Designing a minibinder against a GYD domain protein

The site on this GYD domain superfamily protein, from the PVC group of bacteria, is a helical surface where oily side chains lie among lysines. A binder faces the problem of covering nonpolar surface without stranding positive charges away from water or a partner.

The target sequence is METFFMFGKYSSDALKKISPERTRKVISTIQKLGGRVKSVYALLGNNDLVFIVSLPNAAQATIASIALTKMTGISFTTSPAIPVDQFDRLFNKYN

The starting binder, 68 residues long, is DKKPYFVAYADENGEVHYADLSLKELASFYEAVRDTVEVVFVFDYETDDPAVMTMKEFKEFIERELAQ

Co-folded model of the target and the binder:
Amino acid sequence: METFFMFGKYSSDALKKISPERTRKVISTIQKLGGRVKSVYALLGNNDLVFIVSLPNAAQATIASIALTKMTGISFTTSPAIPVDQFDRLFNKYN
Amino acid sequence: DKKPYFVAYADENGEVHYADLSLKELASFYEAVRDTVEVVFVFDYETDDPAVMTMKEFKEFIERELAQ
């Protein structure tokens, strides 16, 4: 299981459809792909929201990004993520 | 010809594939991947209806579309 940050930008049409039903649809889609939604945040700035998810691999994260974009009209940019302490241990290993 | 179905899936090597397909191509696609793909994303452009499907659900979906 790997962690992904799914950053979303609303289209103008997607802003009119903000609802709990959309969030539930995202959750169920992630679950069908073998993952779960860890957290959801509304954002101030360049992106409008983030879903923090666990998924088995990058291929499933790619499918999630495609599916959720078509299902919601939100344009997703997806980044793999690791805990910063894990990143620091790897970095120190090669110094 | 019309290709009203968008599909996307991950293969056994972890590579992502996608295509627009006709109903006949959808049935051929199912037979080609049924043993190696666990889930497929399907989007019907005519009904604006996205779904992530298991291969069982996908087979049932194709059968319903063919029966129309």

All structures and binding outcomes here are computational estimates, and none has been measured. Each step makes one or more changes to the binder and is compared with the running best, initially the starting design, which has no reliably modelled position on the target.

How does binding shift, if at all, with Met53Leu, at a fourth-strand position with no established contacts? It is not predicted to shift appreciably. One nonpolar side chain replaces another, the binder still finds no definite position, and the starting design stays.

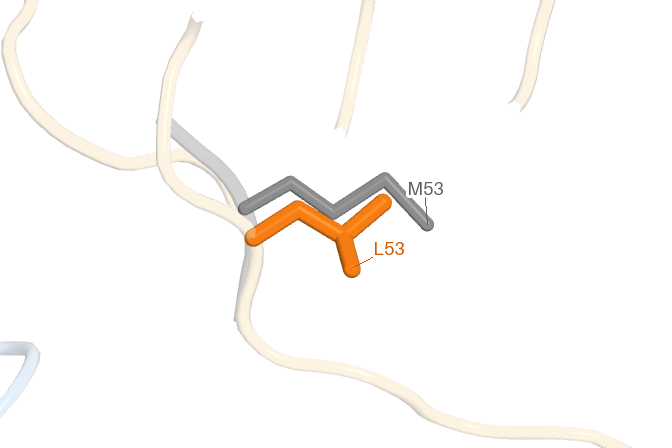
Met53Leu, with no target residue near enough to draw; close-ups show old side chains in gray, new ones in orange and target residues in blue. The close-ups each come from a single predicted structure, whose polar contacts are dashed; the discussion ignores those that don't recur across predictions.

None of Ala8, Gly14, Val52 or Glu57 has a known partner. Is Ala8Met+Gly14Leu+Val52Ile+Glu57Asp a tighter or a looser binder? Neither, as predicted affinity roughly matches the running best. Added bulk on the strands and a shorter acid on the second helix leave the placement unresolved, and the changes are dropped.

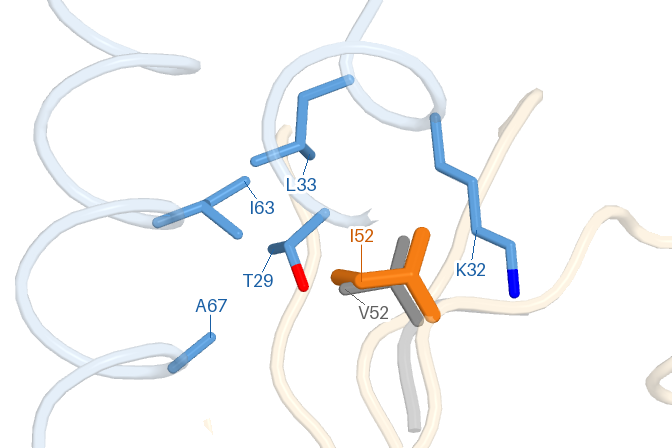
Val52Ile, with target Thr29, Lys32, Leu33, Ile63 and Ala67.

Is Tyr18Thr+Phe29Leu+Thr54Asp+Lys59Arg, again at positions without established contacts, a downgrade? No, it is a predicted upgrade and becomes the running best. The binder now takes a definite position, with Thr18 on the second strand grazing target Ile66, while the other new residues make no lasting contact. So little contact does not explain the gain, and no single change can be credited.

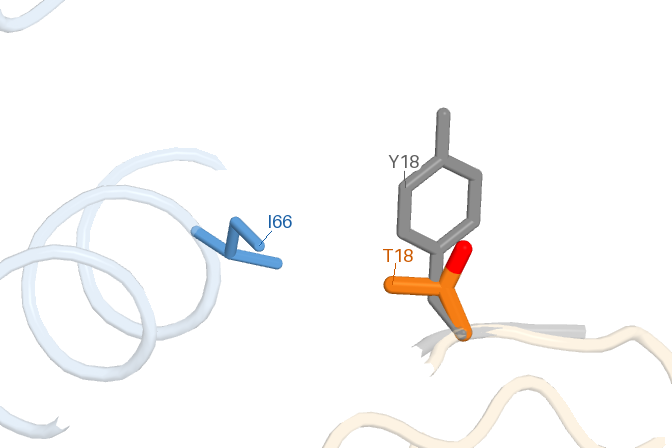
Tyr18Thr, with target Ile66.

Tyr9, on the first strand, brushes target Ile63. Should Tyr9Asp leave binding intact, or change it? It should leave it about intact, by the prediction. Asp9 brushes the same residue, though binder Phe41 loses touch with target Ile66. The ring at position 9 seems to contribute little, and the running best stands.

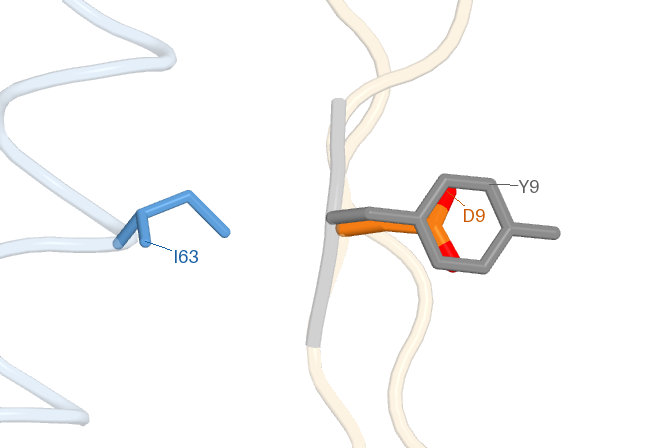
Tyr9Asp, with target Ile63.

Phe6, also on the first strand, rests against target Ile66 and Lys70. Is Phe6Tyr likely to make the binder stickier? No, predicted binding is essentially unchanged. Tyr6 keeps the same partners, which suggests that the shared ring does the work and the hydroxyl adds little. Phe6 stays.

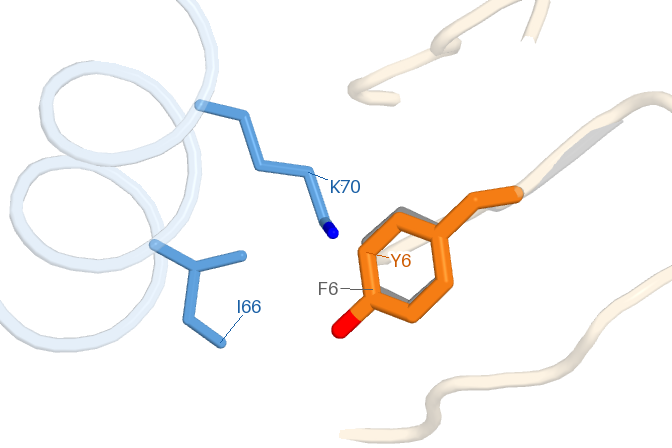
Phe6Tyr, with target Ile66 and Lys70.

On the third strand, Phe41 lies against target Ile66, Ala67 and Lys70, and Phe43 against Lys70. Val52 contacts target Lys32 and Leu33, with a backbone hydrogen bond to Lys32, which also forms a salt bridge with binder Glu57. Does Phe41Arg+Phe43Glu+Val52Met+Glu57Gln send binding up, down or neither? Down, in the prediction, and the variant is discarded. It has no dependable placement. Putting charges where rings covered nonpolar surface is a plausible cause, but the changes cannot be separated.

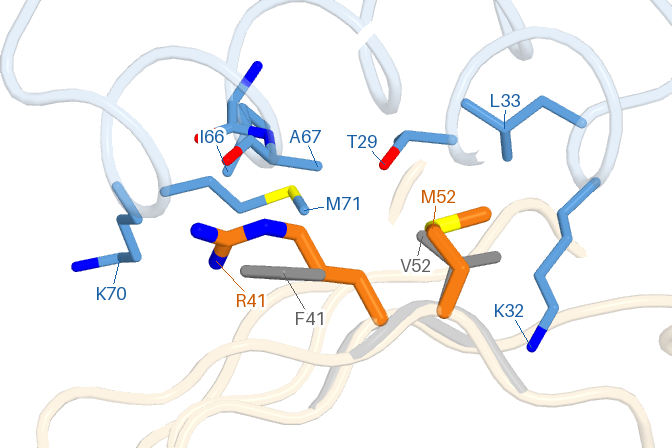
Phe41Arg and Val52Met laid onto the earlier design's pose, with target Thr29, Lys32, Leu33, Ile66, Ala67, Lys70 and Met71.

Ala10, on the first strand, lightly touches target Ala59, Gln60 and Ile63. Which way, if any, does binding shift with Ala10Leu? It is predicted to shift downward, so Ala10 stays. The binder loses its defined position. Leucine's greasiness might suit isoleucine, but there is probably too little room for its branched side chain.

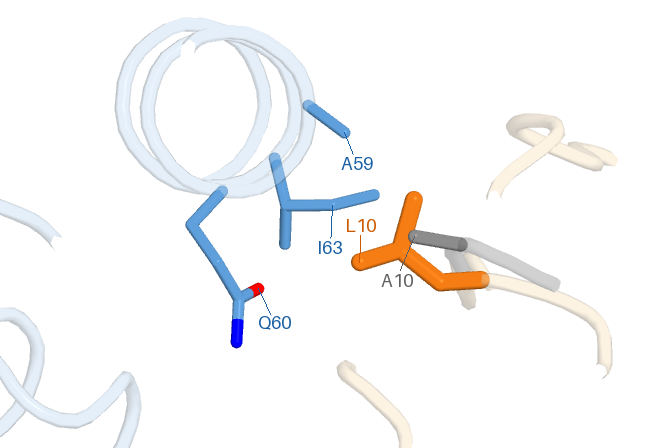
Ala10Leu, with target Ala59, Gln60 and Ile63.

Pro50, on the fourth strand, presses against target Met71. Does Pro50Gly bind more tightly or more loosely? Far more tightly, by prediction, making it the running best. Gly50 only skims target Lys25 and Met71, but the interface rearranges. Binder Phe41 trades target Ile66 for Met71, Tyr45 gains a hydrogen bond to target Lys70, and Asp48 gains a salt bridge with target Lys17, while Val52 loses its backbone hydrogen bond. Removing proline's rigid ring probably gives the strand room and freedom to settle.

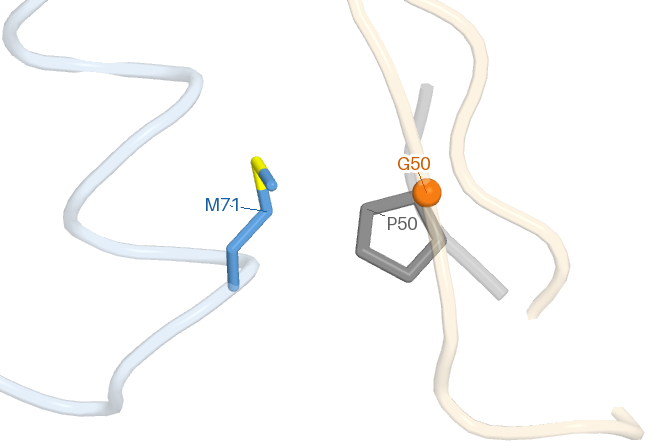
Pro50Gly, with target Met71.

Phe43 leans on target Lys70. Should Phe43Pro count as a downgrade? Yes, a large predicted downgrade, and it is rejected. No reliable binding arrangement remains. Proline removes a ring that can cover lysine's hydrocarbon stem and also lacks the backbone NH used in strand pairing, so both interface and fold may suffer.

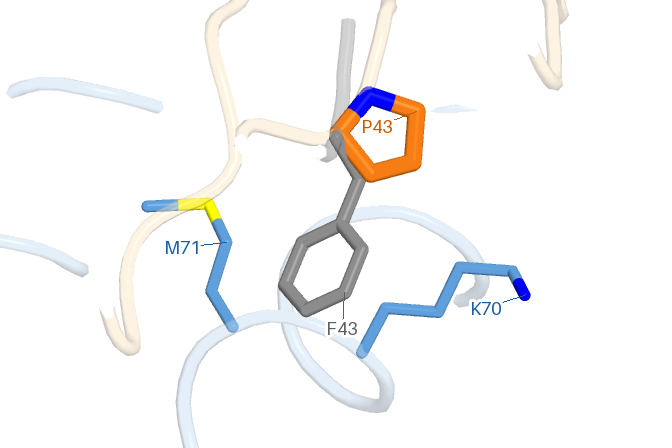
Phe43Pro, with target Lys70 and Met71.

Arg59, on the second helix, has no persistent partner on the target. Will Arg59Lys preserve binding or alter it? It is expected to preserve it. The restored lysine likewise makes no lasting contact, so either positive residue seems to serve away from the interface. Arg59 is retained.

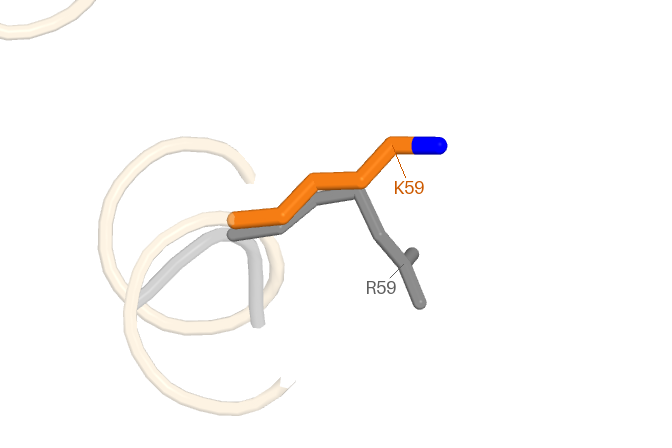
Arg59Lys, with no target residue near enough to draw.

Ala10 skims target Ala59, Gln60 and Ile63, Phe41 covers target Ala67, Lys70 and Met71, Phe43 meets target Lys70, and Val52 meets target Lys32 and Leu33. Is Ala10Arg+Phe41Met+Phe43Leu+Val52Leu likely to be stickier? No, it is predicted to be far less sticky and is dropped. Its placement becomes uncertain. Crowding at position 10 and the loss of both rings could each contribute, as earlier steps suggest.

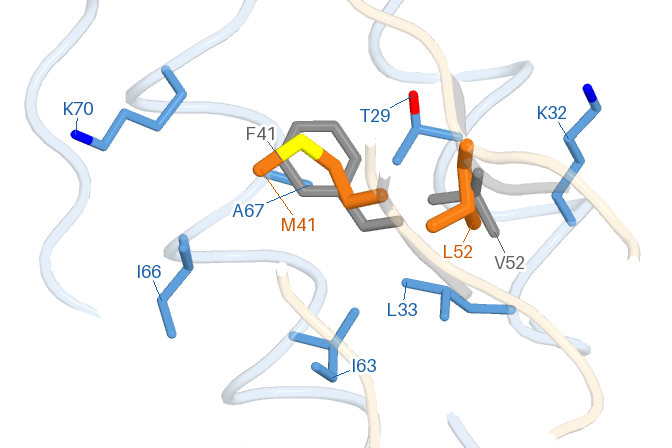
Val52Leu and Phe41Met, with target Thr29, Lys32, Leu33, Ile63, Ile66, Ala67 and Lys70.

Glu57 forms a salt bridge with target Lys32. Is binding up, down or flat with Glu57Leu? Flat, as computed, so Glu57 stays. Leu57 gives up the bridge and finds no regular partner. Exposed charge pairs often yield little because water solvates each partner well, which may be the case here.

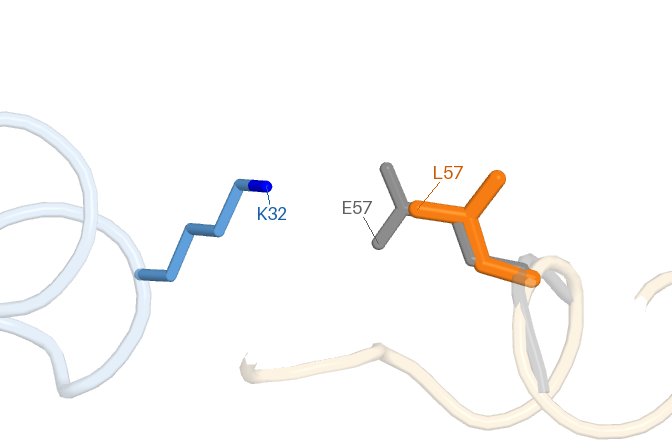
Glu57Leu, with target Lys32.

Phe41 sits against target Ala67, Lys70 and Met71. How does binding respond to Phe41Trp? Predicted binding shifts sharply downward, and Phe41 is kept. Trp41 touches the same residues, and binder Val52 even regains its backbone hydrogen bond to target Lys32, so the contacts do not explain the loss. The larger ring may fit less well or disturb the seating of nearby strands.

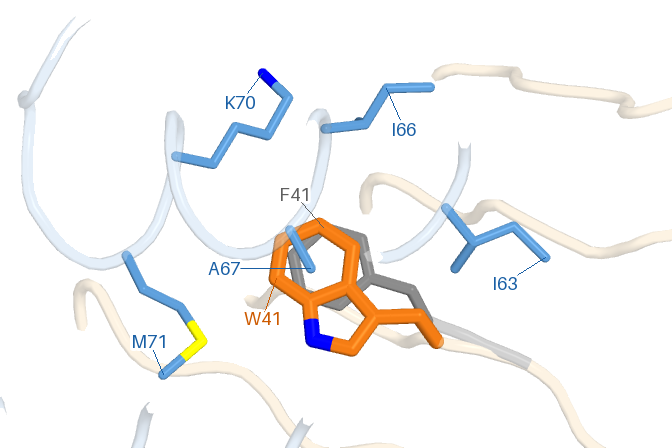
Phe41Trp, with target Ile63, Ile66, Ala67, Lys70 and Met71.

Gly50 just reaches target Lys25 and Met71. Is Gly50Tyr a tighter or a looser binder? Much looser, in the prediction, so Gly50 remains. Tyr50 contacts both residues more fully and Val52's backbone hydrogen bond returns, but binder Asp49 loses its salt bridge with target Lys25. Since proline also fares worse than glycine, a side chain here probably obstructs the favored fit.

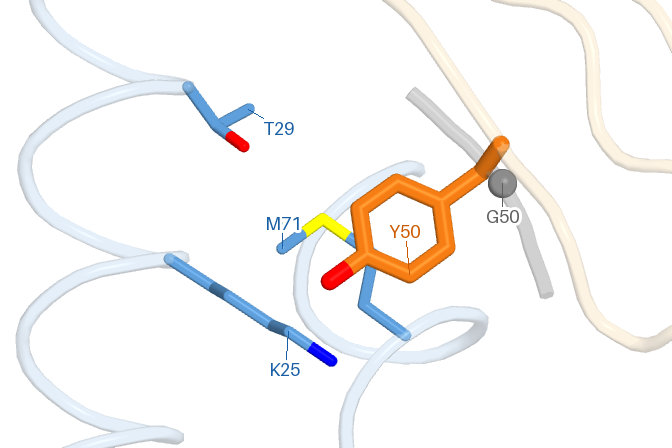
Gly50Tyr, with target Lys25, Thr29 and Met71.

Ser28, on the first helix, and Met53 make no sustained target contact, while the loop residue Val39 grazes target Lys32, Leu33 and Gln60. Is Ser28Ala+Val39Leu+Met53Leu a downgrade? No, it is a predicted upgrade and takes over as the running best. Leu39 nestles against target Lys32 and Leu33, whereas Ala28 and Leu53 remain without steady partners. Leucine's longer reach is a plausible reason, though it is not isolated, and alanine could also help by stabilizing the helix.

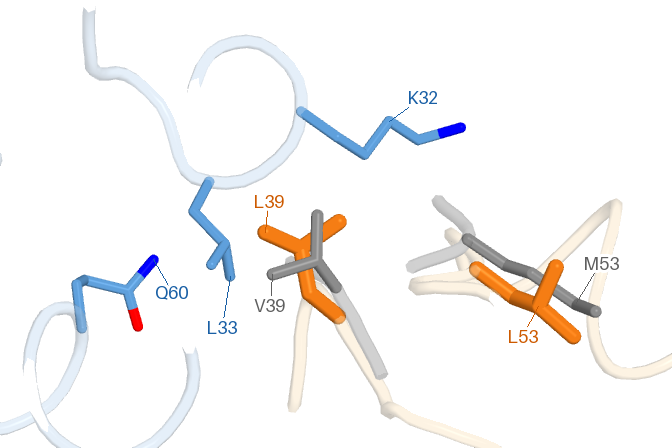
Val39Leu and Met53Leu, with target Lys32, Leu33 and Gln60.

Phe43 rests on target Lys70, Gly50 skims target Met71, and Val52 lies against target Lys32 and Leu33. Should Phe43Glu+Gly50Leu+Val52Gln leave binding intact? No, the prediction is a large change for the worse, and the variant is set aside. It has no trustworthy docking position. Polar groups replace nonpolar contacts while position 50 gains bulk, and any of these could be responsible.

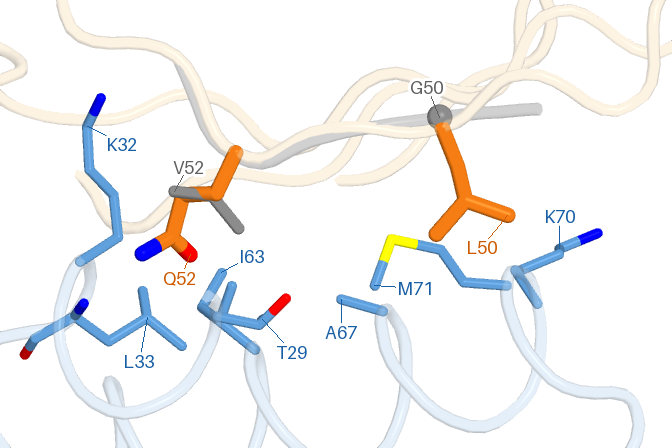
Val52Gln and Gly50Leu laid onto the earlier design's pose, with target Thr29, Lys32, Leu33, Ile63, Ala67, Lys70 and Met71.

Ala8 brushes target Ile63 and Ile66, and Ala10 brushes target Ala59, Gln60 and Ile63. Leu39 contacts target Lys32 and Leu33, and Asp48 pairs with target Lys17. Is Ala8Met+Ala10Gln+Leu39Lys+Asp48Asn likely to be stickier? No, it is modelled as far less sticky and is not kept. The binder's position is again undefined. Likely contributors include crowding on the first strand, repulsion between Lys39 and target Lys32, and the loss of Asp48's charge.

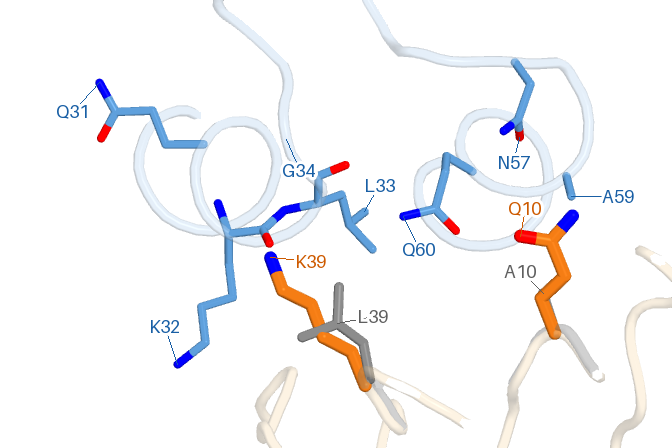
Leu39Lys and Ala10Gln laid onto the earlier design's pose, with target Gln31, Lys32, Leu33, Gly34, Asn57, Ala59 and Gln60.

Glu38, in a loop, has no consistent target contact. Does Glu38Pro take binding up, down or nowhere? Predicted binding stays flat, and the running best stands. Pro38 also has no steady partner, and the loop apparently accommodates its constrained backbone.

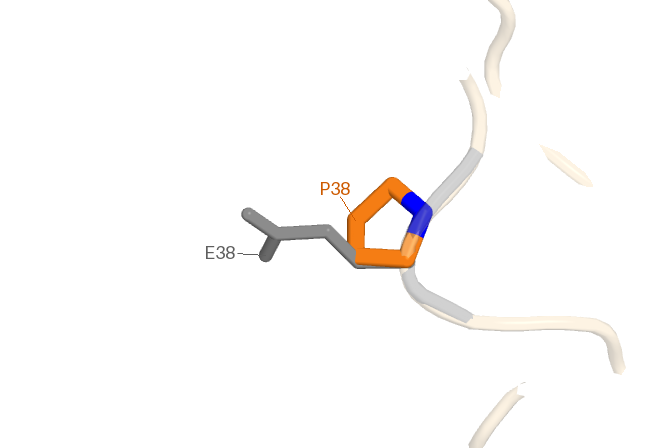
Glu38Pro, with no target residue near enough to draw.

The overall best design carries Tyr18Thr+Ser28Ala+Phe29Leu+Val39Leu+Pro50Gly+Met53Leu+Thr54Asp+Lys59Arg. It is predicted to bind far better than the start, through a confidently modelled interface.

Its sequence is DKKPYFVAYADENGEVHTADLSLKELAALYEAVRDTVELVFVFDYETDDGAVLDMKEFREFIERELAQ

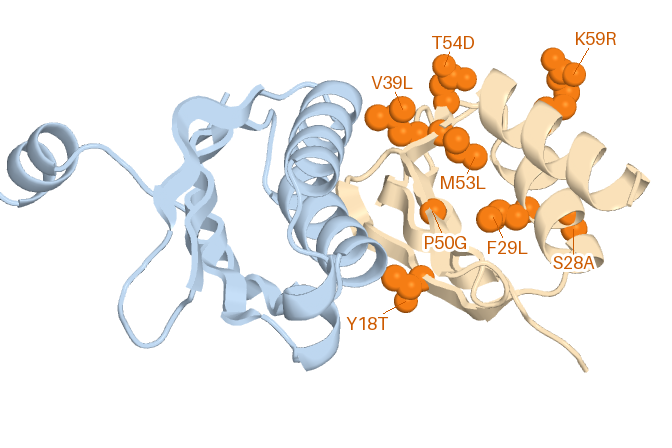
The final complex, with the target pale blue, the binder pale orange and side chains that differ from the start as orange spheres.

The predictions favor a binder that lays well-sized nonpolar side chains across the target's helices and lysine stems. Binder Phe41 covers target Ala67, Lys70 and Met71, and is preferred to tryptophan. Phe43 also meets Lys70, and every variant replacing it fares worse. Position 6 accepts phenylalanine or tyrosine against target Ile66 and Lys70. Leu39 and Val52 supply aliphatic cover for target Lys32 and Leu33, and Val16, never varied, does so for target Ala59, Thr62 and Ile63.

Polar partners complete the modelled interface: binder Asp48 with target Lys17, Asp49 with target Lys25, and Tyr45 with target Lys70. Their separate worth is untested, while Glu57's bridge to target Lys32 appears dispensable.

The predictions also favor keeping some positions small, with glycine at binder position 50 and alanine at 10. They argue against bulk at those sites, against proline at 43 or 50 and, less certainly because such changes came in groups, against charged or polar replacements at 39, 41, 43 and 52.